# Mutating a minibinder against a molybdopterin sulfur carrier

The target is a sulfur carrier required for molybdopterin biosynthesis, from Kickxellaceae.

Target sequence: MVSVKVLYFASARDAAKNLEYETVTLSEDTGPRMTSVVDAITRRHPGLAAVLQTAAFSHNQVYCSGDDLEDIQVKDGDEIGIIPPVSGG

Starting binder sequence: QSARELTEKLFKSINKIAEEKSEEALEELIEEVEENIKKYKNEKAMKDYLEIVAYFLERLKKEGKFDPEKIEKIIKIVENQ

Folding the sequences together gives this model.
Amino acid sequence: MVSVKVLYFASARDAAKNLEYETVTLSEDTGPRMTSVVDAITRRHPGLAAVLQTAAFSHNQVYCSGDDLEDIQVKDGDEIGIIPPVSGG
Amino acid sequence: QSARELTEKLFKSINKIAEEKSEEALEELIEEVEENIKKYKNEKAMKDYLEIVAYFLERLKKEGKFDPEKIEKIIKIVENQ
């Protein structure tokens, strides 16, 4: 079993029941990846689906795009940030 | 320029610090943040931008790789916005 800490920034918090973070437990079927995390939090919080389409992500303070998620394995104790695009003018 | 460009540049600067682990990369980030605060201080996006900056800086301070007084100085600037 792999457990990760997911942090929700800005509008991601709104879609995640105003949680600043939560611990998400993943199955160990084939070595969970960042896509496993995204799937798990979307099931917990269906409202995140729209936010996640355009969000950036962090994996242990390394920032990456959504295009890289399937190539990034997650380990027990990892910290994952959900960072929606910052809206402005 | 859009707020998205601000955060994309911020992410590149953050990743550079993680890769190089150098005082030069940290100082470049500090200068970037100070310049963006001055240039964009009335933008709606500045609040969300500074939230990301503060989160990163607090983690960087905990890691202990850089002078904590230098990091705390910029954290205080961010908090006073």

Every structure and outcome here comes from computational prediction, and none has been measured in an experiment.

Round 1. A3S is predicted to stabilize the complex and becomes the baseline. On the binder's first helix, serine keeps alanine's contact with target S87 and gains a hydrogen bond to G88 in the target's C-terminal tail. That bond joins backbone to backbone, so any help from the new hydroxyl is probably indirect.

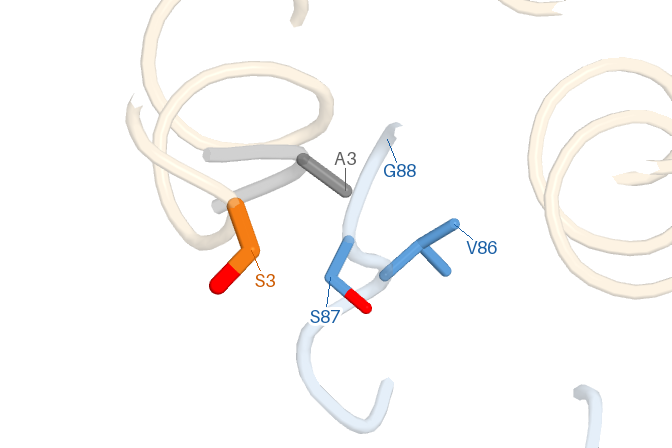
A3S beside target V86, S87 and G88, with the old side chain gray, the new one orange and target residues blue. These views use one predicted model apiece and draw its polar contacts as dashes; some don't hold up in repeat predictions, and the text doesn't count them.

Round 2. With F11L/N15T/E23L, computed binding goes up, and all three carry forward. In helix 1, leucine keeps phenylalanine's contacts with target Y63 and I83 but gives up A56, while threonine preserves the hydrogen bond to Y63's backbone. Binder K12 and F56 now reach Y63 and I83, respectively, perhaps because the smaller leucine lets its neighbors settle. Position 23, on helix 2, stays outside the interface. No single mutation can be credited.

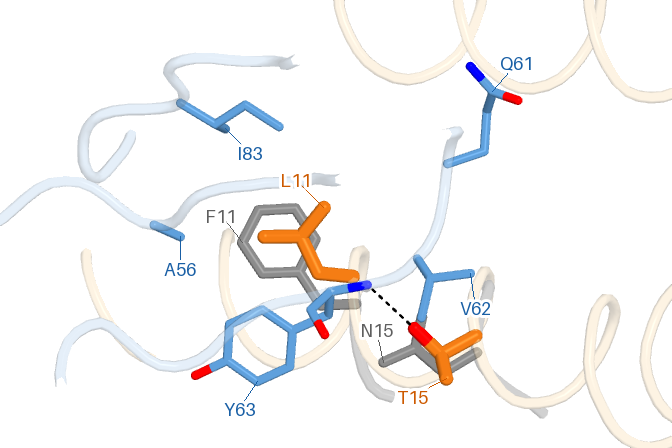
F11L and N15T with target A56, Q61, V62, Y63 and I83.

Round 3. E8R/Y55F underperforms badly in silico and is discarded. Either residue at position 8 only grazes target Y63. On helix 3, F55 still lies against target L7 and F9, but without a hydroxyl it cannot hydrogen-bond to Q61 and E79. Those lost bonds are the likelier cause, although binder I52 also leaves target I83.

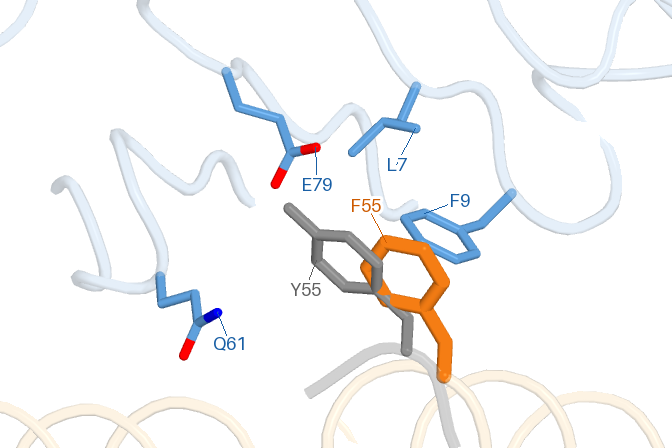
Y55F with target L7, F9, Q61 and E79.

Round 4. A45I leaves predicted affinity about level, so the baseline stands. The larger side chain on helix 3 touches target V86 as well as S87, and binder S3 and T7 pick up tail contacts. Extra nonpolar bulk here brings no evident benefit.

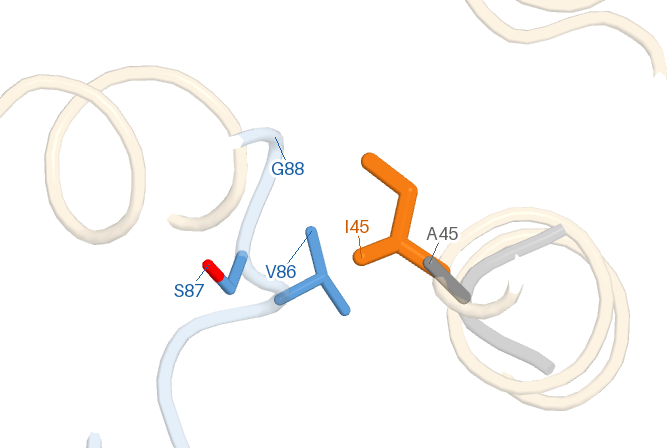
A45I near target V86, S87 and G88.

Round 5. Computed binding hardly moves with E51D, which is not kept. The shorter acid on helix 3 retains the salt bridge to target R13 but no longer reaches F9. Either that contact matters little or gains elsewhere offset it, including a salt bridge from binder K44 to target D14.

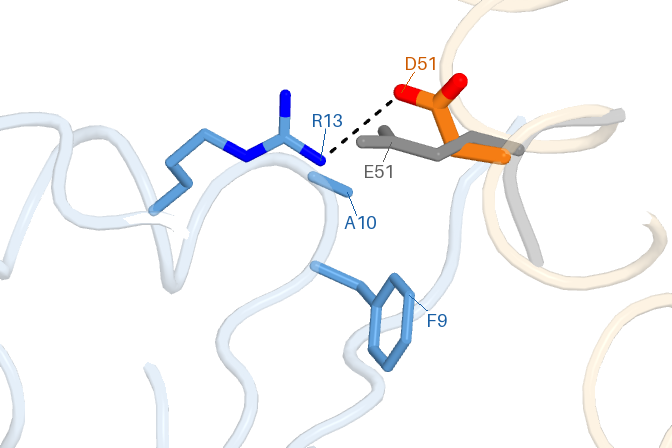
E51D with target F9, A10 and R13.

Round 6. T7I/Y55G/R59K is predicted to impair binding severely and is dropped. The model cannot place this binder reliably, so only the old contacts offer clues. Isoleucine lacks the hydroxyl of T7, which hydrogen-bonded to target V86's backbone, and glycine removes the entire Y55 side chain from L7, F9, Q61 and E79. Both seem more disruptive than lysine, which preserves the charge facing E79.

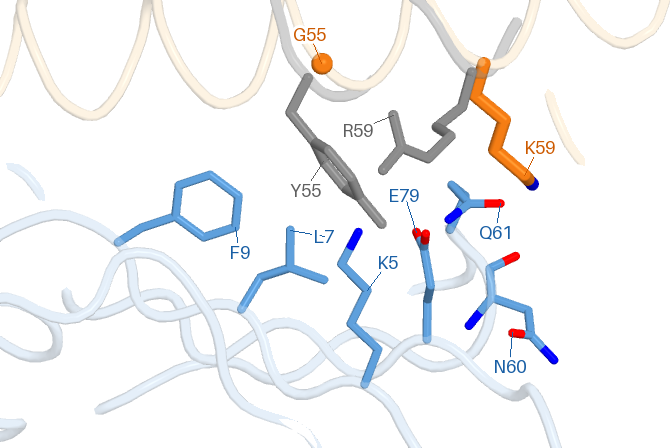
R59K and Y55G, laid onto the earlier design's pose, with target K5, L7, F9, N60, Q61 and E79.

Round 7. Predicted affinity falls with R4K/L11F, leaving the baseline unchanged. Position 4 stays at the fringe of the interface. Phenylalanine regains target A56, but binder K12 loses Y63, T15 loses its bond to that residue's backbone, and Y55 loses its bond to Q61. The ring may crowd its neighbors, consistent with round 2.

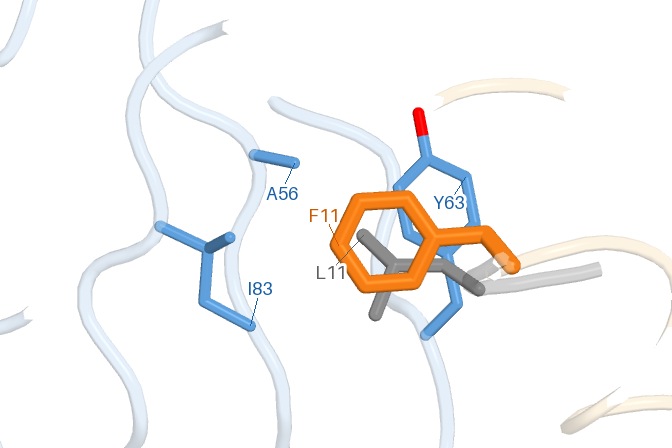
L11F with target A56, Y63 and I83.

Round 8. S3V/N42T/I52M is predicted to destabilize the complex greatly and is set aside. No dependable binding geometry emerges. In the baseline, S3 meets target S87, the loop residue N42 has no lasting contact, and I52 on helix 3 covers target F9 and I83. Valine's branching or methionine's different shape could spoil the fit, but the cause is unresolved.

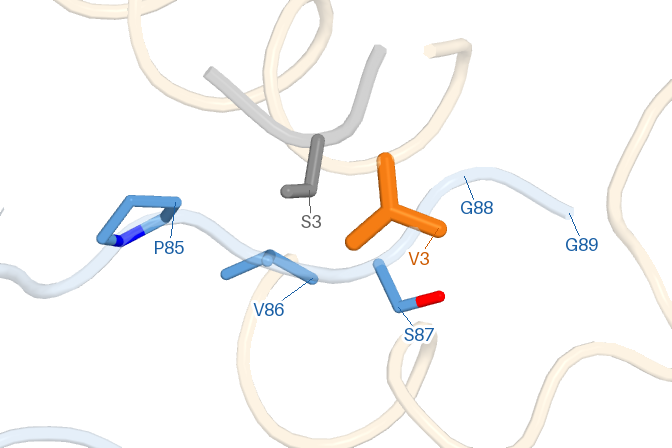
S3V, laid onto the earlier design's pose, with target P85 through G89.

Round 9. With L11Y/K12R/Y55F, computed binding goes down steeply, and the baseline holds. The binder's placement is again uncertain. Tyrosine puts a large polar ring where leucine met target Y63 and I83, arginine replaces another Y63 partner, and phenylalanine removes the hydroxyl serving Q61 and E79. Any of these could contribute.

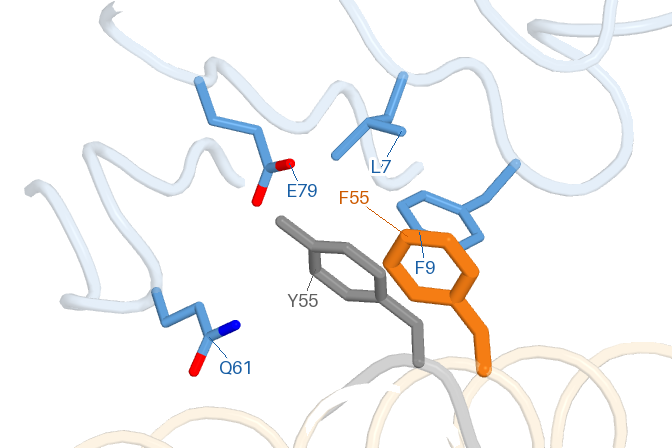
Y55F with target L7, F9, Q61 and E79.

Round 10. E8I/A18R outperforms the baseline in silico and replaces it. Isoleucine rests against target Y63, which glutamate only brushed, and arginine extends from helix 1 to Q61, beyond alanine's reach. A nonpolar side chain plausibly suits the aromatic ring, though either mutation may drive the gain. Binder R4 also gains a hydrogen bond to target T54's backbone, while T7 loses its bond to V86.

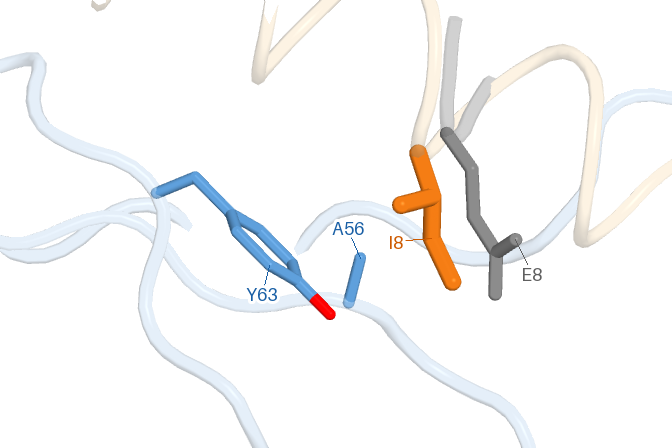
E8I beside target A56 and Y63.

Round 11. R4Q/R18L makes little difference to predicted affinity and is not adopted. Glutamine reproduces arginine's hydrogen bond to target T54's backbone and its contact with P85, while leucine still touches Q61. Neither position appears to need a positive charge at this stage.

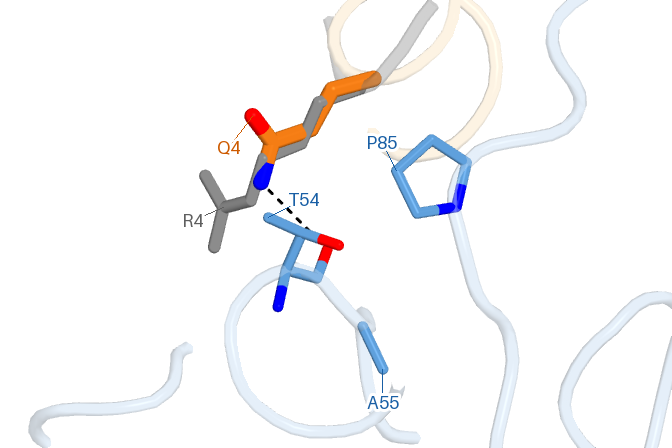
R4Q with target T54, A55 and P85.

Round 12. Predicted affinity falls sharply for R4L/L11V/R18L, so it is rejected. L4 keeps target P85 but loses the bond to T54, V11 keeps Y63 but falls short of I83, and L18 drifts from Q61. Binder I8 also leaves Y63. Since R18L was tolerated in round 11, suspicion rests on positions 4 and 11.

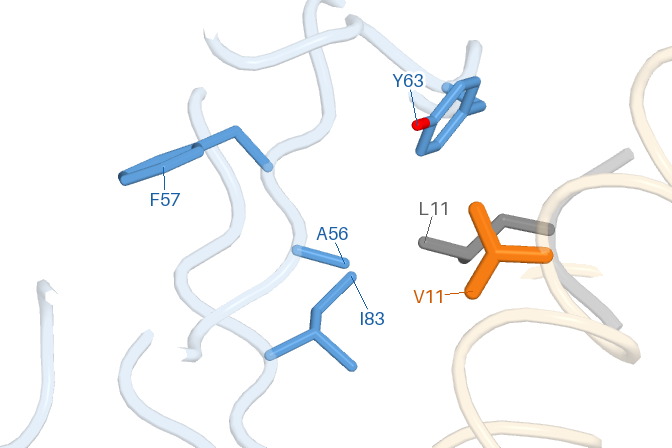
L11V with target A56, F57, Y63 and I83.

Round 13. A45S is predicted to improve binding and joins the baseline. Alanine only skimmed the target's tail, whereas serine contacts S87 and hydrogen-bonds to its backbone. Binder T7 recovers its bond to target V86, and R18 forms one with Q61. Given isoleucine's neutral result, a small polar group seems more useful than bulk beside this exposed backbone.

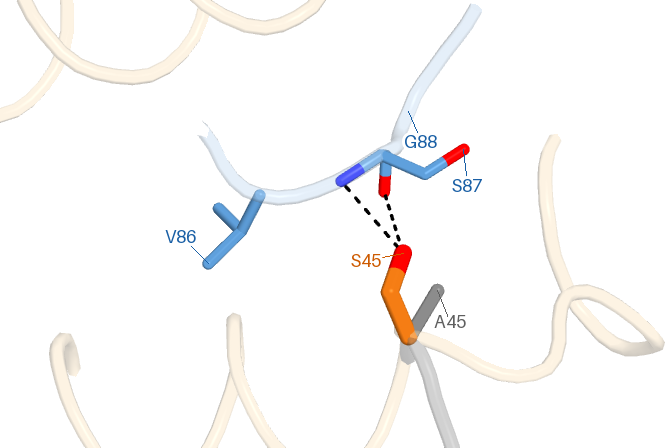
A45S beside target V86, S87 and G88.

Round 14. D48E is predicted to destabilize the complex, so aspartate stays. Both acids, on helix 3, touch target A10, but glutamate loses the salt bridge to R13, and binder I52 loses V86. With charge unchanged, the extra methylene probably misplaces the carboxylate.

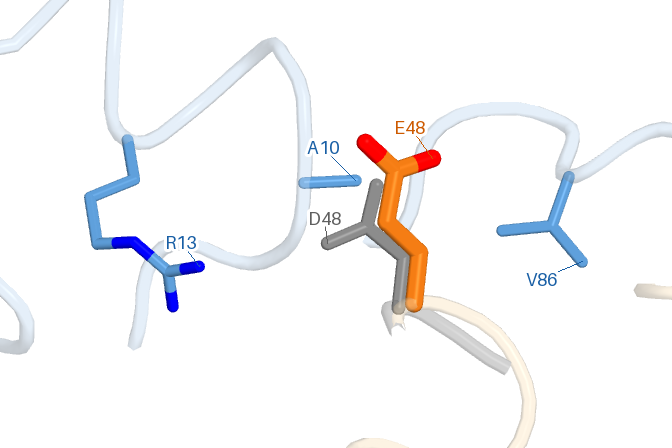
D48E with target A10, R13 and V86.

Round 15. R59Y makes computed binding go down markedly and is not retained. Tyrosine on helix 3 still touches target Q61 and removes a like-charge pairing with K5, but it forfeits the salt bridge to E79. That attraction apparently outweighs the repulsion from K5.

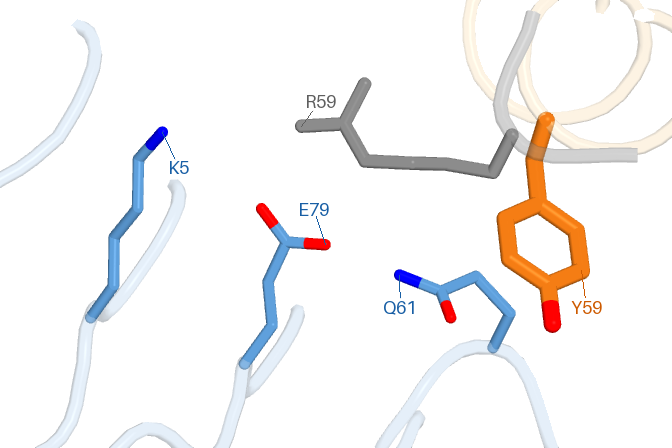
R59Y with target K5, Q61 and E79.

Round 16. Predicted affinity rises with Y40W/K44R, the new baseline. In the loop before helix 3, tryptophan lies along target S87 and G88, where tyrosine covered G88 and G89. Arginine forms a salt bridge with target D14, whereas lysine had no lasting partner. A broad ring against the tail and an added charge pair could both help, but their effects are not separated.

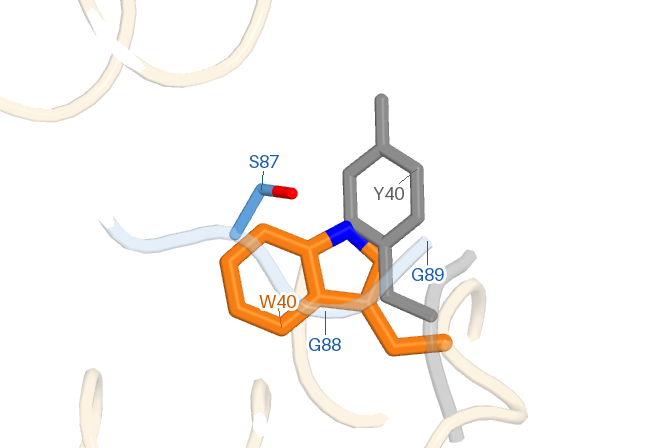
Y40W along target S87, G88 and G89.

Round 17. T7V/Y55F underperforms in silico and is discarded. Each mutation removes a hydroxyl. V7 touches target I83, P85 and V86 but loses the bond to V86's backbone, while F55 keeps L7 and F9 but loses Q61 and E79. Binder D48 also parts from target R13. Added nonpolar contact does not seem to repay the lost polar interactions.

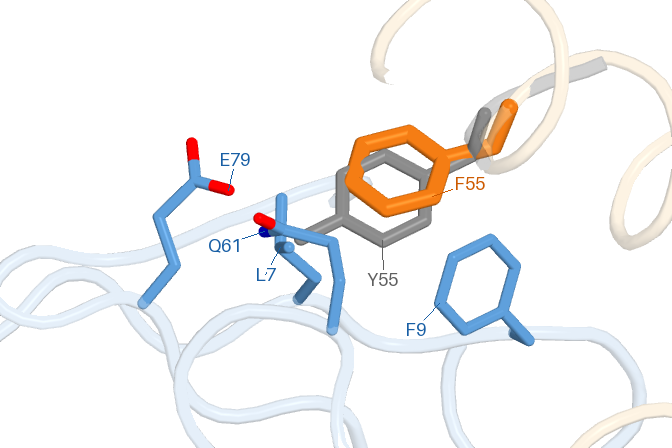
Y55F with target L7, F9, Q61 and E79.

Round 18. S45A/R59K is predicted to bind about as well as the baseline, which remains in place. Lysine preserves the contact with target Q61 and the salt bridge to E79, without the close approach to K5. Alanine loses the bond to target S87. Given round 13, that loss may be offset by lysine or by new tail contacts from binder S3 and N42.

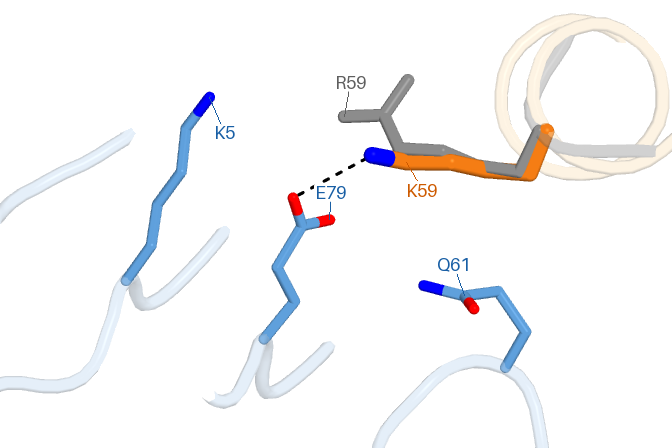
R59K with target K5, Q61 and E79.

Round 19. S3V/R18H is predicted to impair binding heavily and is dropped. Valine presses against target P85, V86 and S87, which serine only brushed, while histidine touches Q61 without arginine's hydrogen bond. The D48 salt bridge to target R13 disappears, as does binder I52's contact with V86. Valine may displace the tail, but histidine could share the blame.

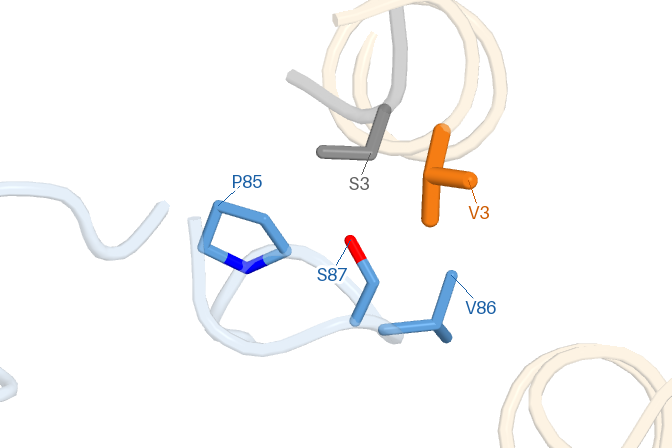
S3V against target P85, V86 and S87.

The best design is the round 16 baseline, carrying A3S/E8I/F11L/N15T/A18R/E23L/Y40W/K44R/A45S. It far outperforms the starting binder in silico, and its interface is predicted with confidence.

Final binder sequence: QSSRELTIKLLKSITKIREEKSLEALEELIEEVEENIKKWKNERSMKDYLEIVAYFLERLKKEGKFDPEKIEKIIKIVENQ

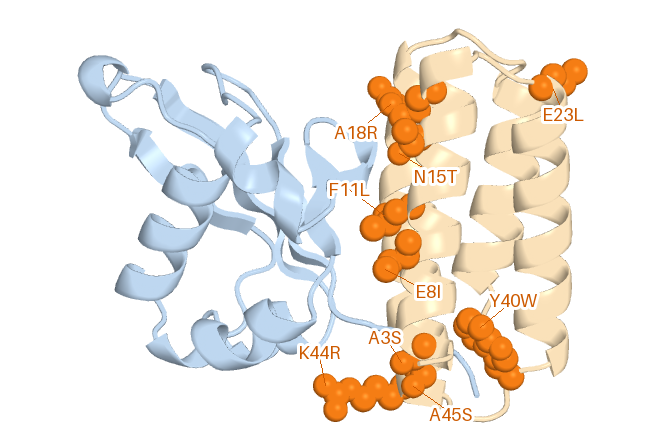
The final complex, with the target pale blue, the binder pale orange and side chains that differ from the start as orange spheres.

For this target, the predictions favor a nonpolar center bordered by well-placed polar groups. Binder I8 and L11 cover target Y63, while L11, I52 and F56 meet I83. Leucine appears the right size at position 11, since variants restoring phenylalanine or introducing tyrosine or valine fare worse, though always alongside other mutations. Binder Y55 supplies a ring for target L7 and F9 and a hydroxyl for Q61 and E79, and every variant replacing it underperforms.

Around the edge, the predictions favor a positive residue at binder position 59 for target E79, aspartate at 48 and either acid at 51 for R13, and probably arginine at 44 for D14. Binder R4, T7, T15 and S45 hydrogen-bond to the target's backbone, R18 bonds to Q61, and W40 lies along the tail. Position 3 does best with serine, and both variants carrying valine there fare poorly. The clearest changes to avoid are lengthening D48, replacing the charge at 59 with tyrosine, and removing the hydroxyl of Y55.